Side-chain swaps in an antibody against a Patella caerulea CARD protein

The target is a CARD domain-containing protein from the limpet Patella caerulea.

Target sequence: MATEDERSRGRMNDSDYDVIQRNTPYLREQLIGKDIVDIMFAKHIINRDQVVEVDKQMKKSRPEGIRVLLGFLMDSGGVNAMEPFIECLNDAGFKHVADKLKRDRQVTADAKYVD

The binder is an antibody Fv, with this starting sequence: VH: QVQLPESGPRLVKPSETLSLTCSVSGESVSNYNYIWTWIRQHPGKGLEWIGNILNGRRPRYSPSLKTRLTISIDTSKNQFYLRLNSATAADTAVYYCAREFNEPPPGKNLNEDGEVWGQGTTVTVSS VL: DIVMTQSPLSLPVTPGEPASISCRSSQSLQRKSGINFLDWYLQKPGQSPQLLIYLASYRVSGVPDRFSGSGSGTYFTLKISRVEAEDVGVYYCMQLVKSPRTFGQGTKVEIK

In silico complex, binder last:
């Protein structure tokens, strides 16, 4: 039986949202190339309108296009979008970025339990 | 069954605001799996995309209309709206609201309830 | 804006015969990944448009398999292998590779 979380395309959960938000400057710097956008589309993280908007913004400025892409990921990619996003990063050749997000995700999870 | 009846004045005077309501039943306008869209069809011509909105996000507008256009959602009434200021005769059209799927298609395709359109409402801009 | 040009604009058919509609775009609709952002709609008489084919070749669930879409880049085709009376109406292609979305002029398919 599928859960609502598996089928939801809403806001990323708070923990993962914070990981992406803290890493936004790093991600804007590191994500060079356009393949990530189509891979995220294929993995159901973003829709066709969002692909078009990211392309438009990337023509102006790649870092701005990445900021817009990350906004779509965080706000509408789904509650559990971090895992498919990490897969996209690996598929697009950004393993070092994927590994950093995995580490920061674990650090954030550990800090949550310190209280 | 999802239904999307459009309503609003059928006659609008030039320079006035064209205002339409899409009343959604069978689905919540706050469901993040869907995007709520306005399209119009001009007399004897093809279709024109107007804009869309995902609940909780800024609406997206056709560039040619965006300076006059507002799209909004009211989750408590389960409705979304079109306002087009400074109407002209060129705005005469059949106006449709639609529910679009907010998920890329592949796999088993869109389901039978995929994209759903209202019946359309004719708006005439004339003195 | 990307201009979408359909051919023919009017297509009289006999039931049981094949039909073919083409759609040409002023710019490529193909992503680097190979995905084409082109959809086909049918507007039956007195009805609102309905989506038939998305991403050039995928049928919406419930659309009969006599409908098929093909093509890439700037040239796309919708084929009906055996036209039935319920297939009459106006067919539109639409691109979504650039904002704003744009539609072709329509192809009116009618009996005889």
């Amino acid at each position: 039986m599928a859960t609502e979380d598996e089928r939801s395309r809403g806001r990323m959960n708070d923990s993962d949202y914070d990981v992406i938000q803290r890493n936004t400057p790093y991600l804007r710097e590191q994500l060079i190339g356009k393949d990530i956008v189509d891979i995220m589309f294929a993995k159901h993280i973003i829709n066709r309108d969002q692909v078009v908007e990211v392309d438009k913004q990337m023509k102006k400025s790649r870092p701005e296009g990445i900021r817009v892409l990350l906004g779509f990921l965080m706000d509408s990619g789904g509650v559990n979008a971090m895992e498919p996003f990490i897969e996209c990063l690996n598929d697009a050749g950004f393993k070092h970025v994927a590994d950093k997000l995995k580490r920061d995700r674990q650090v954030t999870a550990d800090a949550k339990y310190v209280d | 069954q999802v239904q999307l009846p459009e309503s609003g004045p059928r006659l609008v005077k030039p320079s006035e605001t064209l205002s339409l309501t899409c009343s959604v039943s069978g689905e919540s306008v706050s469901n993040y799996n869907y995007i709520w869209t306005w399209i119009r069809q001009h007399p004897g011509k093809g279709l024109e995309w107007i804009g869309n909105i995902l609940n909780g996000r800024r609406p997206r507008y056709s560039p040619s209309l965006k300076t006059r256009l507002t799209i909004s959602i009211d989750t408590s009434k389960n409705q979304f709206y079109l306002r087009l200021n400074s109407a002209t005769a060129a705005d005469t059209a059949v106006y449709y609201c639609a529910r679009e799927f907010n998920e890329p298609p592949p796999g088993k395709n869109l389901n039978e309830d995929g994209e759903v359109w209202g019946q359309g409402t004719t708006v005439t801009v004339s003195s | 804006d990307i201009v979408m040009t359909q051919s023919p604009l009017s297509l009289p058919v006999t039931p049981g015969e094949p039909a073919s509609i083409s759609c040409r775009s002023s710019q490529s609709l193909q992503r680097k990944s190979g995905i084409n952002f082109l959809d086909w709609y049918l507007q039956k008489p007195g009805q609102s448009p309905q989506l038939l084919i998305y991403l050039a070749s995928y049928r919406v669930s419930g659309v009969p398999d006599r409908f098929s879409g093909s093509g890439s880049g700037t040239y796309f085709t919708l084929k009906i292998s055996r036209v039935e009376a319920e297939d009459v109406g106006v067919y539109y292609c639409m691109q979504l590779v650039k904002s704003p979305r744009t539609f072709g002029q329509g192809t009116k398919v009618e009996i005889k």

Numbering runs sequentially along each chain, without an antibody numbering scheme. The site on the target is largely helical and rich in charge. Its helices present Asp38, Phe41, Arg48, Asp49 and Asp55, while loops contribute Arg9, His44 and Asn47.

All structures here are computer models, and all binding effects are predicted from them rather than measured. Each variant is built on and compared with the parent sequence, meaning the best design so far.

1. Q: Heavy-chain L54F and P106N replace a leucine that grazes target Ser76 and a proline that grazes target Ala42. For predicted binding, is this variant an upgrade or a downgrade? A: An upgrade, and both swaps join the parent sequence. Heavy-chain Asn106 hydrogen-bonds through its backbone to target His44, while heavy-chain Phe54 brushes target Asn47, Gln50 and Ser76. Elsewhere, light-chain Lys32 gains a salt bridge to target Asp35. The new bonds may outweigh heavy-chain Lys108 approaching the like charge of target Arg7, though neither swap can be credited alone.

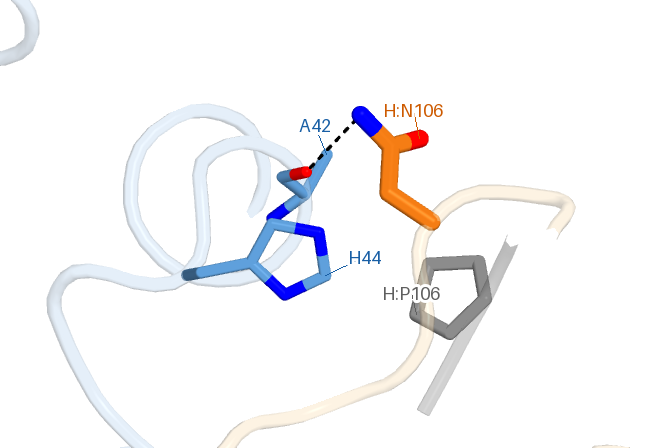
Heavy-chain P106N beside target Ala42 and His44, with the old side chain gray, the new one orange and target residues blue. In every panel, a dashed line is a polar contact in that particular model; the description keeps to bonds found in a majority of the models.

2. Q: Heavy-chain Glu103 rests against target His44. What is E103S likely to do to binding? A: Likely diminish it greatly, so the parent sequence stays. The variant has no reliable modelled placement, leaving its contacts unknown. Serine may be too short to reach the histidine, and it also gives up a negative charge.

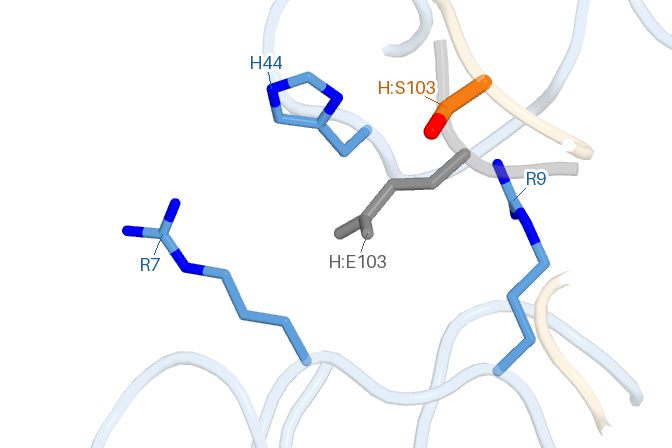
Heavy-chain E103S laid onto the parent pose, near target Arg7, Arg9 and His44.

3. Q: Heavy-chain Arg57 forms a salt bridge with target Asp75, light-chain Asp39 forms one with target Arg48, and light-chain Lys98 lies near target Lys59. True or false: heavy-chain R57E with light-chain D39N and K98P is predicted to cost binding. A: True, the predicted loss is large, and the swaps are dropped. No convincing pose emerges. Giving up two salt bridges, and facing an acid with another acid, plausibly outweighs any relief from separating the lysines.

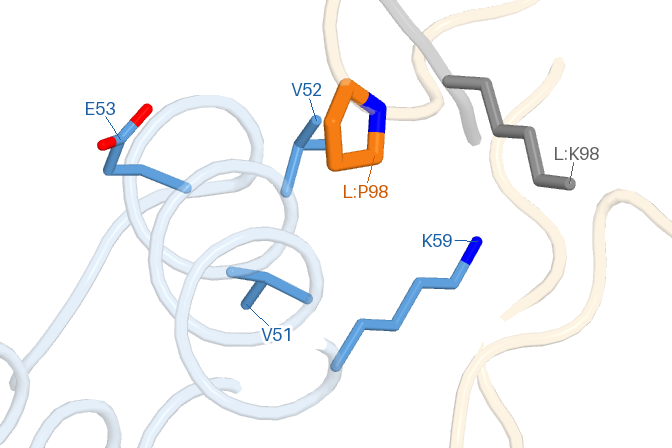
Light-chain K98P laid onto the parent pose, near target Val52, Glu53 and Lys59.

4. Q: Heavy-chain Asn102, in the CDR-H3 loop, hydrogen-bonds to target Arg9 and Asn47 and lies against that arginine. Would the N102W variant outcompete the parent sequence for the target? A: No, it is predicted to lose by a wide margin and is set aside. Its placement is uncertain. Tryptophan probably crowds this polar spot and cannot reproduce the small amide's hydrogen bonds.

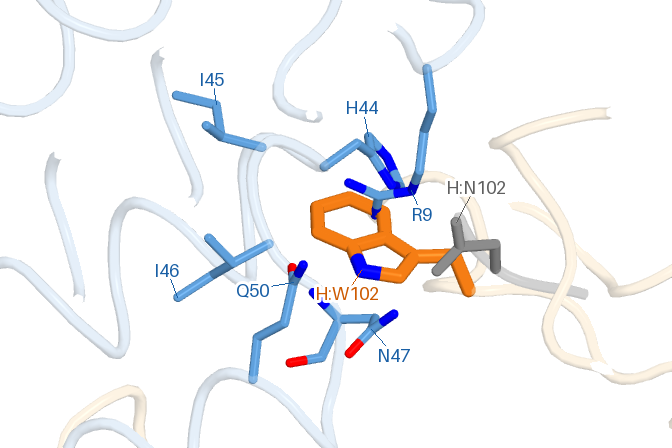
Heavy-chain N102W laid onto the parent pose, near target Arg9, His44 and Asn47.

5. Q: Heavy-chain Arg60 lies against target Asp49, heavy-chain Pro105 skims target His44, and light-chain Lys98 sits near target Lys59. Would heavy-chain R60L and P105T with light-chain K98Y hurt the binder's grip? A: Yes, predicted binding weakens, and the parent sequence stands. Heavy-chain Leu60 contacts target Asp49 and Glu53, heavy-chain Thr105 still skims the histidine, and light-chain Tyr98 brushes target Val52. Heavy-chain Phe54 also settles against target Ser76. Leucine may suit two acids less well than arginine does, but that swap is not isolated.

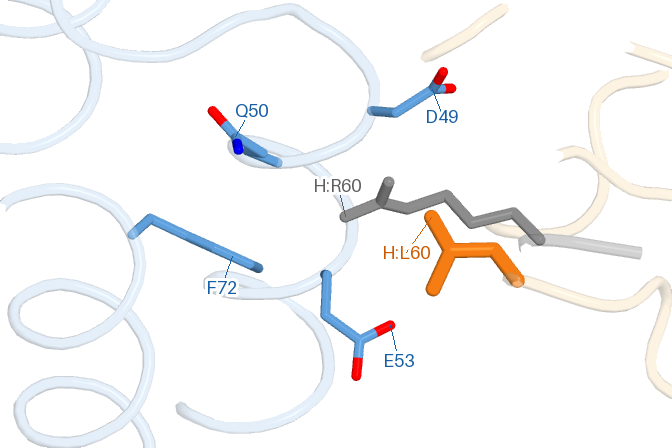
Heavy-chain R60L beside target Asp49, Gln50 and Glu53.

6. Q: Heavy-chain R60K and N102F replace the arginine against target Asp49 and the asparagine bonded to target Arg9 and Asn47. Is this variant a predicted upgrade or downgrade for binding? A: A large downgrade, and it is not kept. The model yields no trustworthy arrangement. Since lysine preserves the positive charge, suspicion falls mainly on the phenylalanine, which echoes the bulky tryptophan tried there.

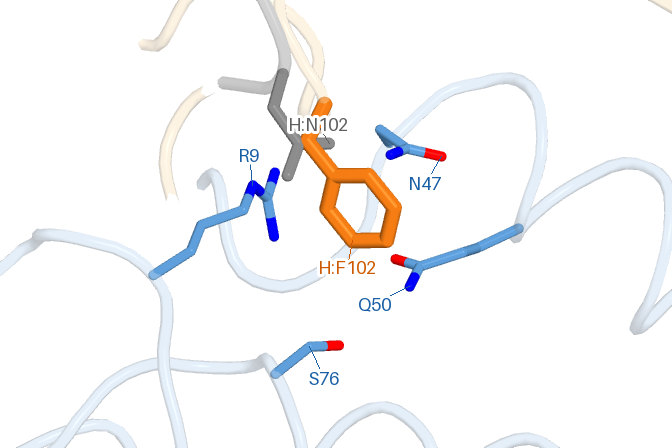
Heavy-chain N102F laid onto the parent pose, near target Arg9, Asn47 and Gln50.

7. Q: Light-chain Leu96, in CDR-L3, presses against target Arg48. What is L96I likely to do to binding? A: Likely enhance it, and the swap is carried forward. Isoleucine meets the same arginine, and heavy-chain Lys108 no longer sits close to target Arg7. Branching nearer the backbone may fit the arginine's hydrocarbon stem better, although the local contacts do not explain the gain.

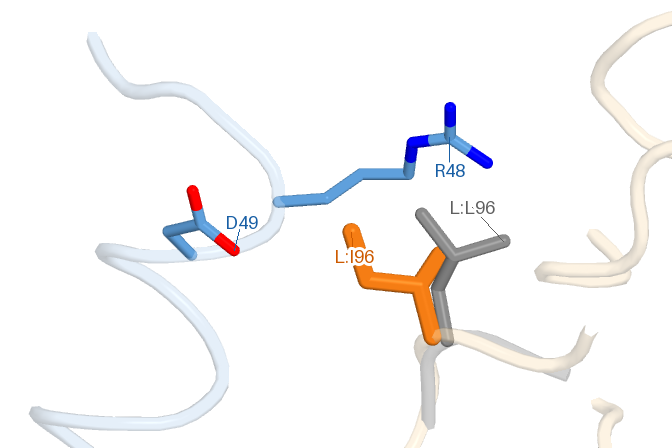
Light-chain L96I beside target Arg48 and Asp49.

8. Q: Heavy-chain Arg60 contacts target Asp49, and heavy-chain Glu103 now contacts target His44 and Asn47. True or false: R60H with E103Y is expected to cost binding. A: True, predicted binding falls, and neither swap is kept. Heavy-chain His60 only grazes the aspartate, and heavy-chain Tyr103 lies against target Arg9 instead. Light-chain Ser33 gains hydrogen bonds to target Asp38, but heavy-chain Arg57 loses its salt bridge to target Asp75. The new contacts apparently fail to repay the lost ones.

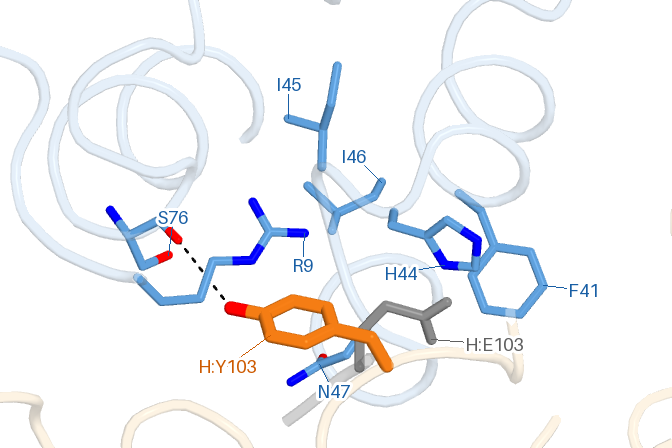
Heavy-chain E103Y beside target Arg9, His44 and Asn47.

9. Q: Heavy-chain Asp113, in CDR-H3, has no consistent contact with the target. Would the D113I variant hurt the binder's grip? A: Yes, predicted binding weakens sharply, so the aspartate stays. No dependable pose is found, and target contacts cannot explain the loss. The aspartate may help hold the loop in shape.

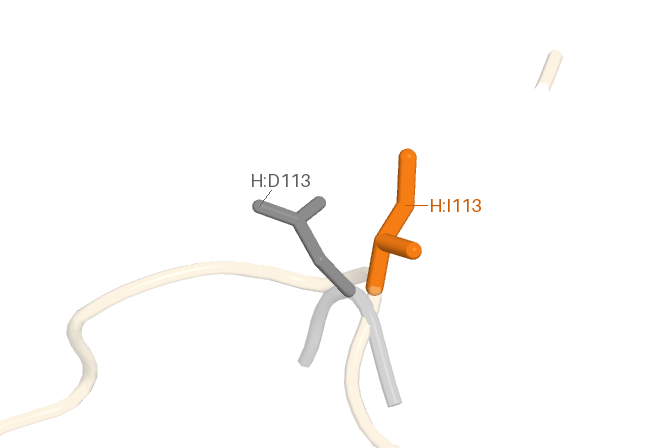
Heavy-chain D113I laid onto the parent pose, with no target residue close enough to draw.

10. Q: Heavy-chain R60L replaces the arginine against target Asp49, while light-chain K32D and D39R replace the salt-bridge partners of target Asp35 and Arg48, respectively. For predicted binding, is this an upgrade or a downgrade? A: A steep downgrade, and the variant is discarded. Its position on the target is unresolved. Both light-chain swaps reverse a charge, probably turning attraction into repulsion.

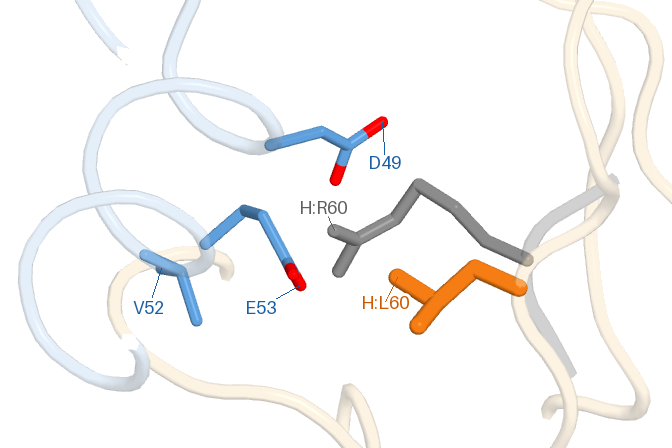
Heavy-chain R60L laid onto the parent pose, near target Asp49, Val52 and Glu53.

11. Q: Heavy-chain Tyr32 covers target Arg9 and Gly10, heavy-chain Arg60 meets target Asp49, and light-chain Phe37 nestles against target Phe41, Arg48 and Val51. What are heavy-chain Y32F and R60Y with light-chain F37A likely to do to binding? A: Likely diminish it severely, so none is retained. The complex cannot be modelled with confidence. Shrinking a ring that touches three residues to a methyl group is a plausible cause, though the other swaps may contribute.

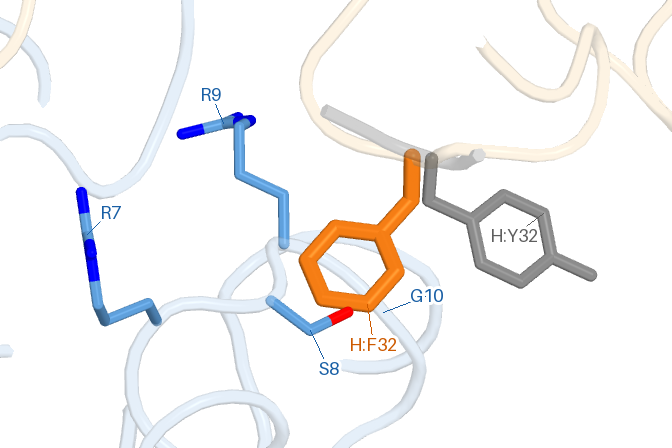
Heavy-chain Y32F laid onto the parent pose, near target Ser8, Arg9 and Gly10.

12. Q: Light-chain Arg31, in CDR-L1, forms salt bridges with target Asp38 and Asp55. Would the R31H variant outcompete the parent sequence? A: No, it is expected to fall far behind, and the arginine stays. No clear pose results. Histidine is shorter and mostly neutral, so it probably cannot span the two acids or complement their charge.

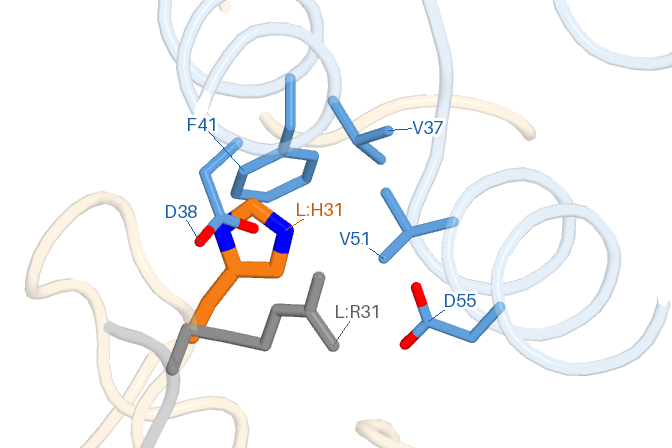
Light-chain R31H laid onto the parent pose, near target Asp38, Phe41 and Asp55.

13. Q: Heavy-chain Tyr32 rests on target Arg9 and Gly10, and heavy-chain Pro104 just reaches target His44. Would Y32L with P104Y hurt the binder's grip? A: Yes, predicted binding is much weaker, and the parent sequence is unchanged. With no reliable placement, the cause is uncertain. Leucine lacks a flat face to lay against the target loop, and removing proline may loosen CDR-H3.

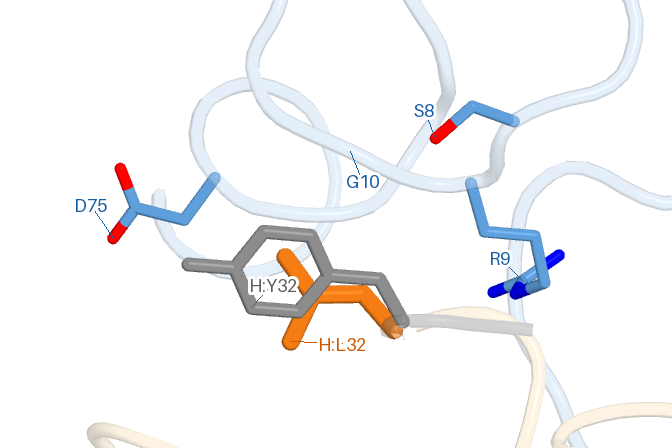
Heavy-chain Y32L laid onto the parent pose, near target Arg9, Gly10 and Asp75.

14. Q: Light-chain Ser33 contacts target Asp38, light-chain Lys98 neighbours target Lys59, and light-chain Ser99 brushes target Val52. True or false: S33N, K98R and S99A together are predicted to cost binding. A: True, the predicted cost is large, and all three are dropped. The binder finds no settled pose. The old contacts do not readily explain so much damage from mild swaps, although asparagine might crowd the aspartate.

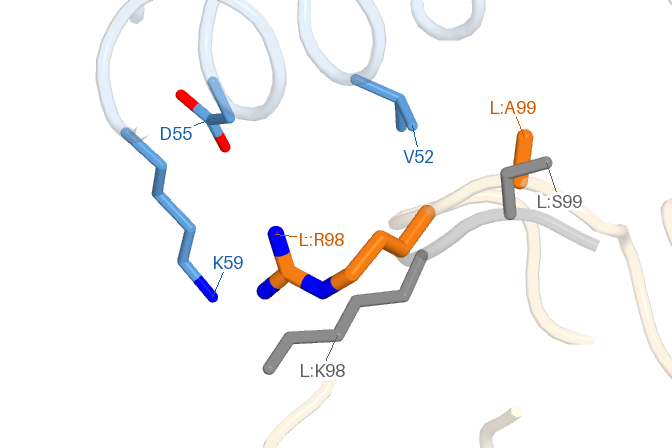
Light-chain K98R and S99A laid onto the parent pose, near target Val52, Asp55 and Lys59.

15. Q: Heavy-chain Asn33 hydrogen-bonds to the backbone of target Arg9, heavy-chain Asn102 bonds to target Arg9 and Asn47, and heavy-chain Asn111 has no lasting target contact. Would a variant with N33R, N102D and N111L outcompete the parent sequence? A: Yes, it is predicted to, and it becomes the parent sequence. Heavy-chain Asp102 lies against target Asn47 and Arg48, forming a salt bridge with that arginine and a hydrogen bond to its backbone. Heavy-chain Arg33 meets target Ser8, near the like charge of target Arg7, while heavy-chain Leu111 makes no regular contact. Heavy-chain Pro104 gains contact with target Ala42, and light-chain Tyr54 with target Arg48. Aspartate plausibly helps by adding a complementary charge without bulk, but the gain belongs to the three swaps together.

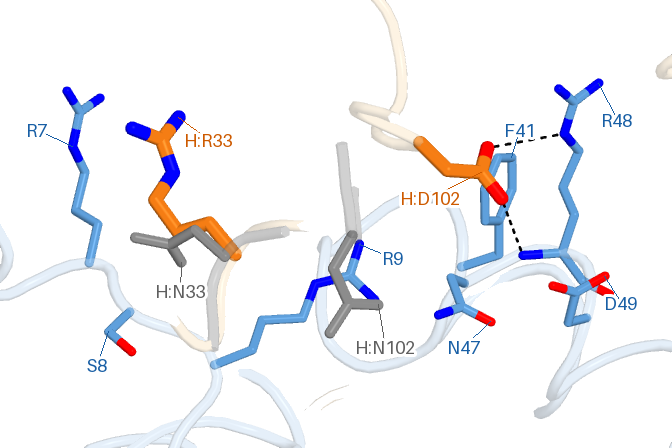
Heavy-chain N102D and N33R near target Arg7, Ser8, Asn47 and Arg48, with the old binder laid onto the new pose.

16. Q: Heavy-chain Glu103 hydrogen-bonds to target His44, light-chain Arg31 bridges target Asp38 and Asp55, and light-chain Tyr58 has no stable target contact. Is heavy-chain E103Y with light-chain R31H and Y58H a predicted upgrade or downgrade for binding? A: A large downgrade, and it is rejected. The binder adopts a different pose, with heavy-chain Tyr103 against target Met1 and neither new histidine steadily engaged. R31H is a likely contributor, given its effect alone.

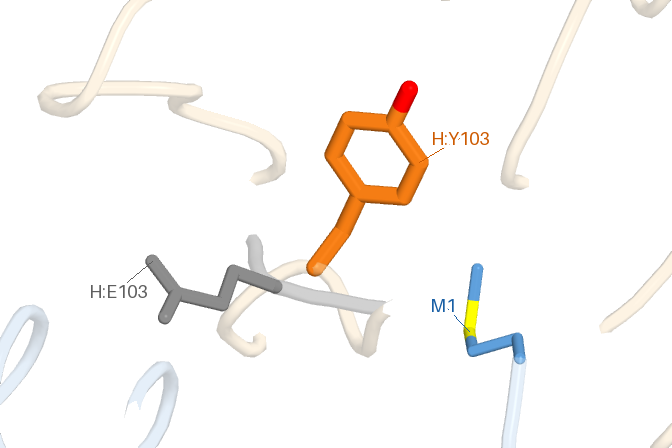
Heavy-chain E103Y near target Met1, with the old binder laid onto the new pose.

The best design overall is variant 15, which is predicted to bind far better than the start and has a confidently modelled interface. It carries heavy-chain N33R, L54F, N102D, P106N and N111L, plus light-chain L96I.

Final sequence: VH: QVQLPESGPRLVKPSETLSLTCSVSGESVSNYRYIWTWIRQHPGKGLEWIGNIFNGRRPRYSPSLKTRLTISIDTSKNQFYLRLNSATAADTAVYYCAREFDEPPNGKNLLEDGEVWGQGTTVTVSS VL: DIVMTQSPLSLPVTPGEPASISCRSSQSLQRKSGINFLDWYLQKPGQSPQLLIYLASYRVSGVPDRFSGSGSGTYFTLKISRVEAEDVGVYYCMQIVKSPRTFGQGTKVEIK

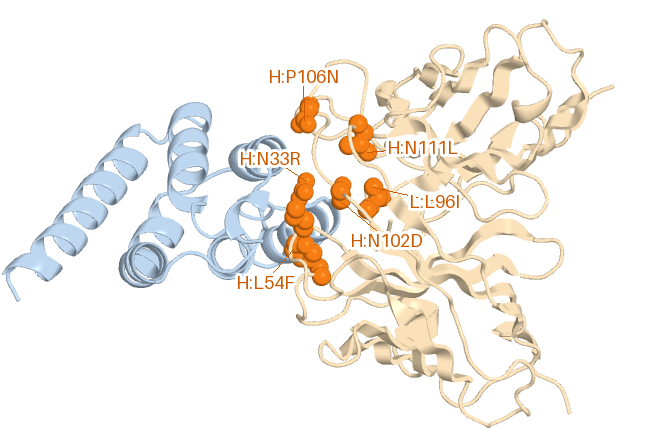
The whole final complex, with the target pale blue, the binder pale orange and side chains that differ from the start as orange spheres.

The predictions favor a binder that matches this target's charges and surrounds target Arg48. That arginine pairs with acids at light-chain 39 and heavy-chain 102, and is flanked by light-chain Phe37, Tyr54, Leu55 and Ile96. The target's acids take positive partners: light-chain Arg31 for target Asp38 and Asp55, light-chain Lys32 for target Asp35, light-chain Arg101 for target Asp49, and heavy-chain Arg60 for target Glu53. Rings supply further packing, with heavy-chain Tyr32 and Phe54 on target Arg9, and heavy-chain Pro104 on target Phe41, Ala42 and His44.

Single swaps give the clearest evidence. They favor arginine over histidine at light-chain 31, isoleucine over leucine at light-chain 96, and glutamate over serine at heavy-chain 103, beside target His44. The predictions argue against large aromatics at heavy-chain 102, where a small polar or acidic side chain appears to fit, and combined swaps suggest avoiding charge reversals at salt bridges. They also favor keeping heavy-chain Asp113, which seems to matter without steadily touching the target.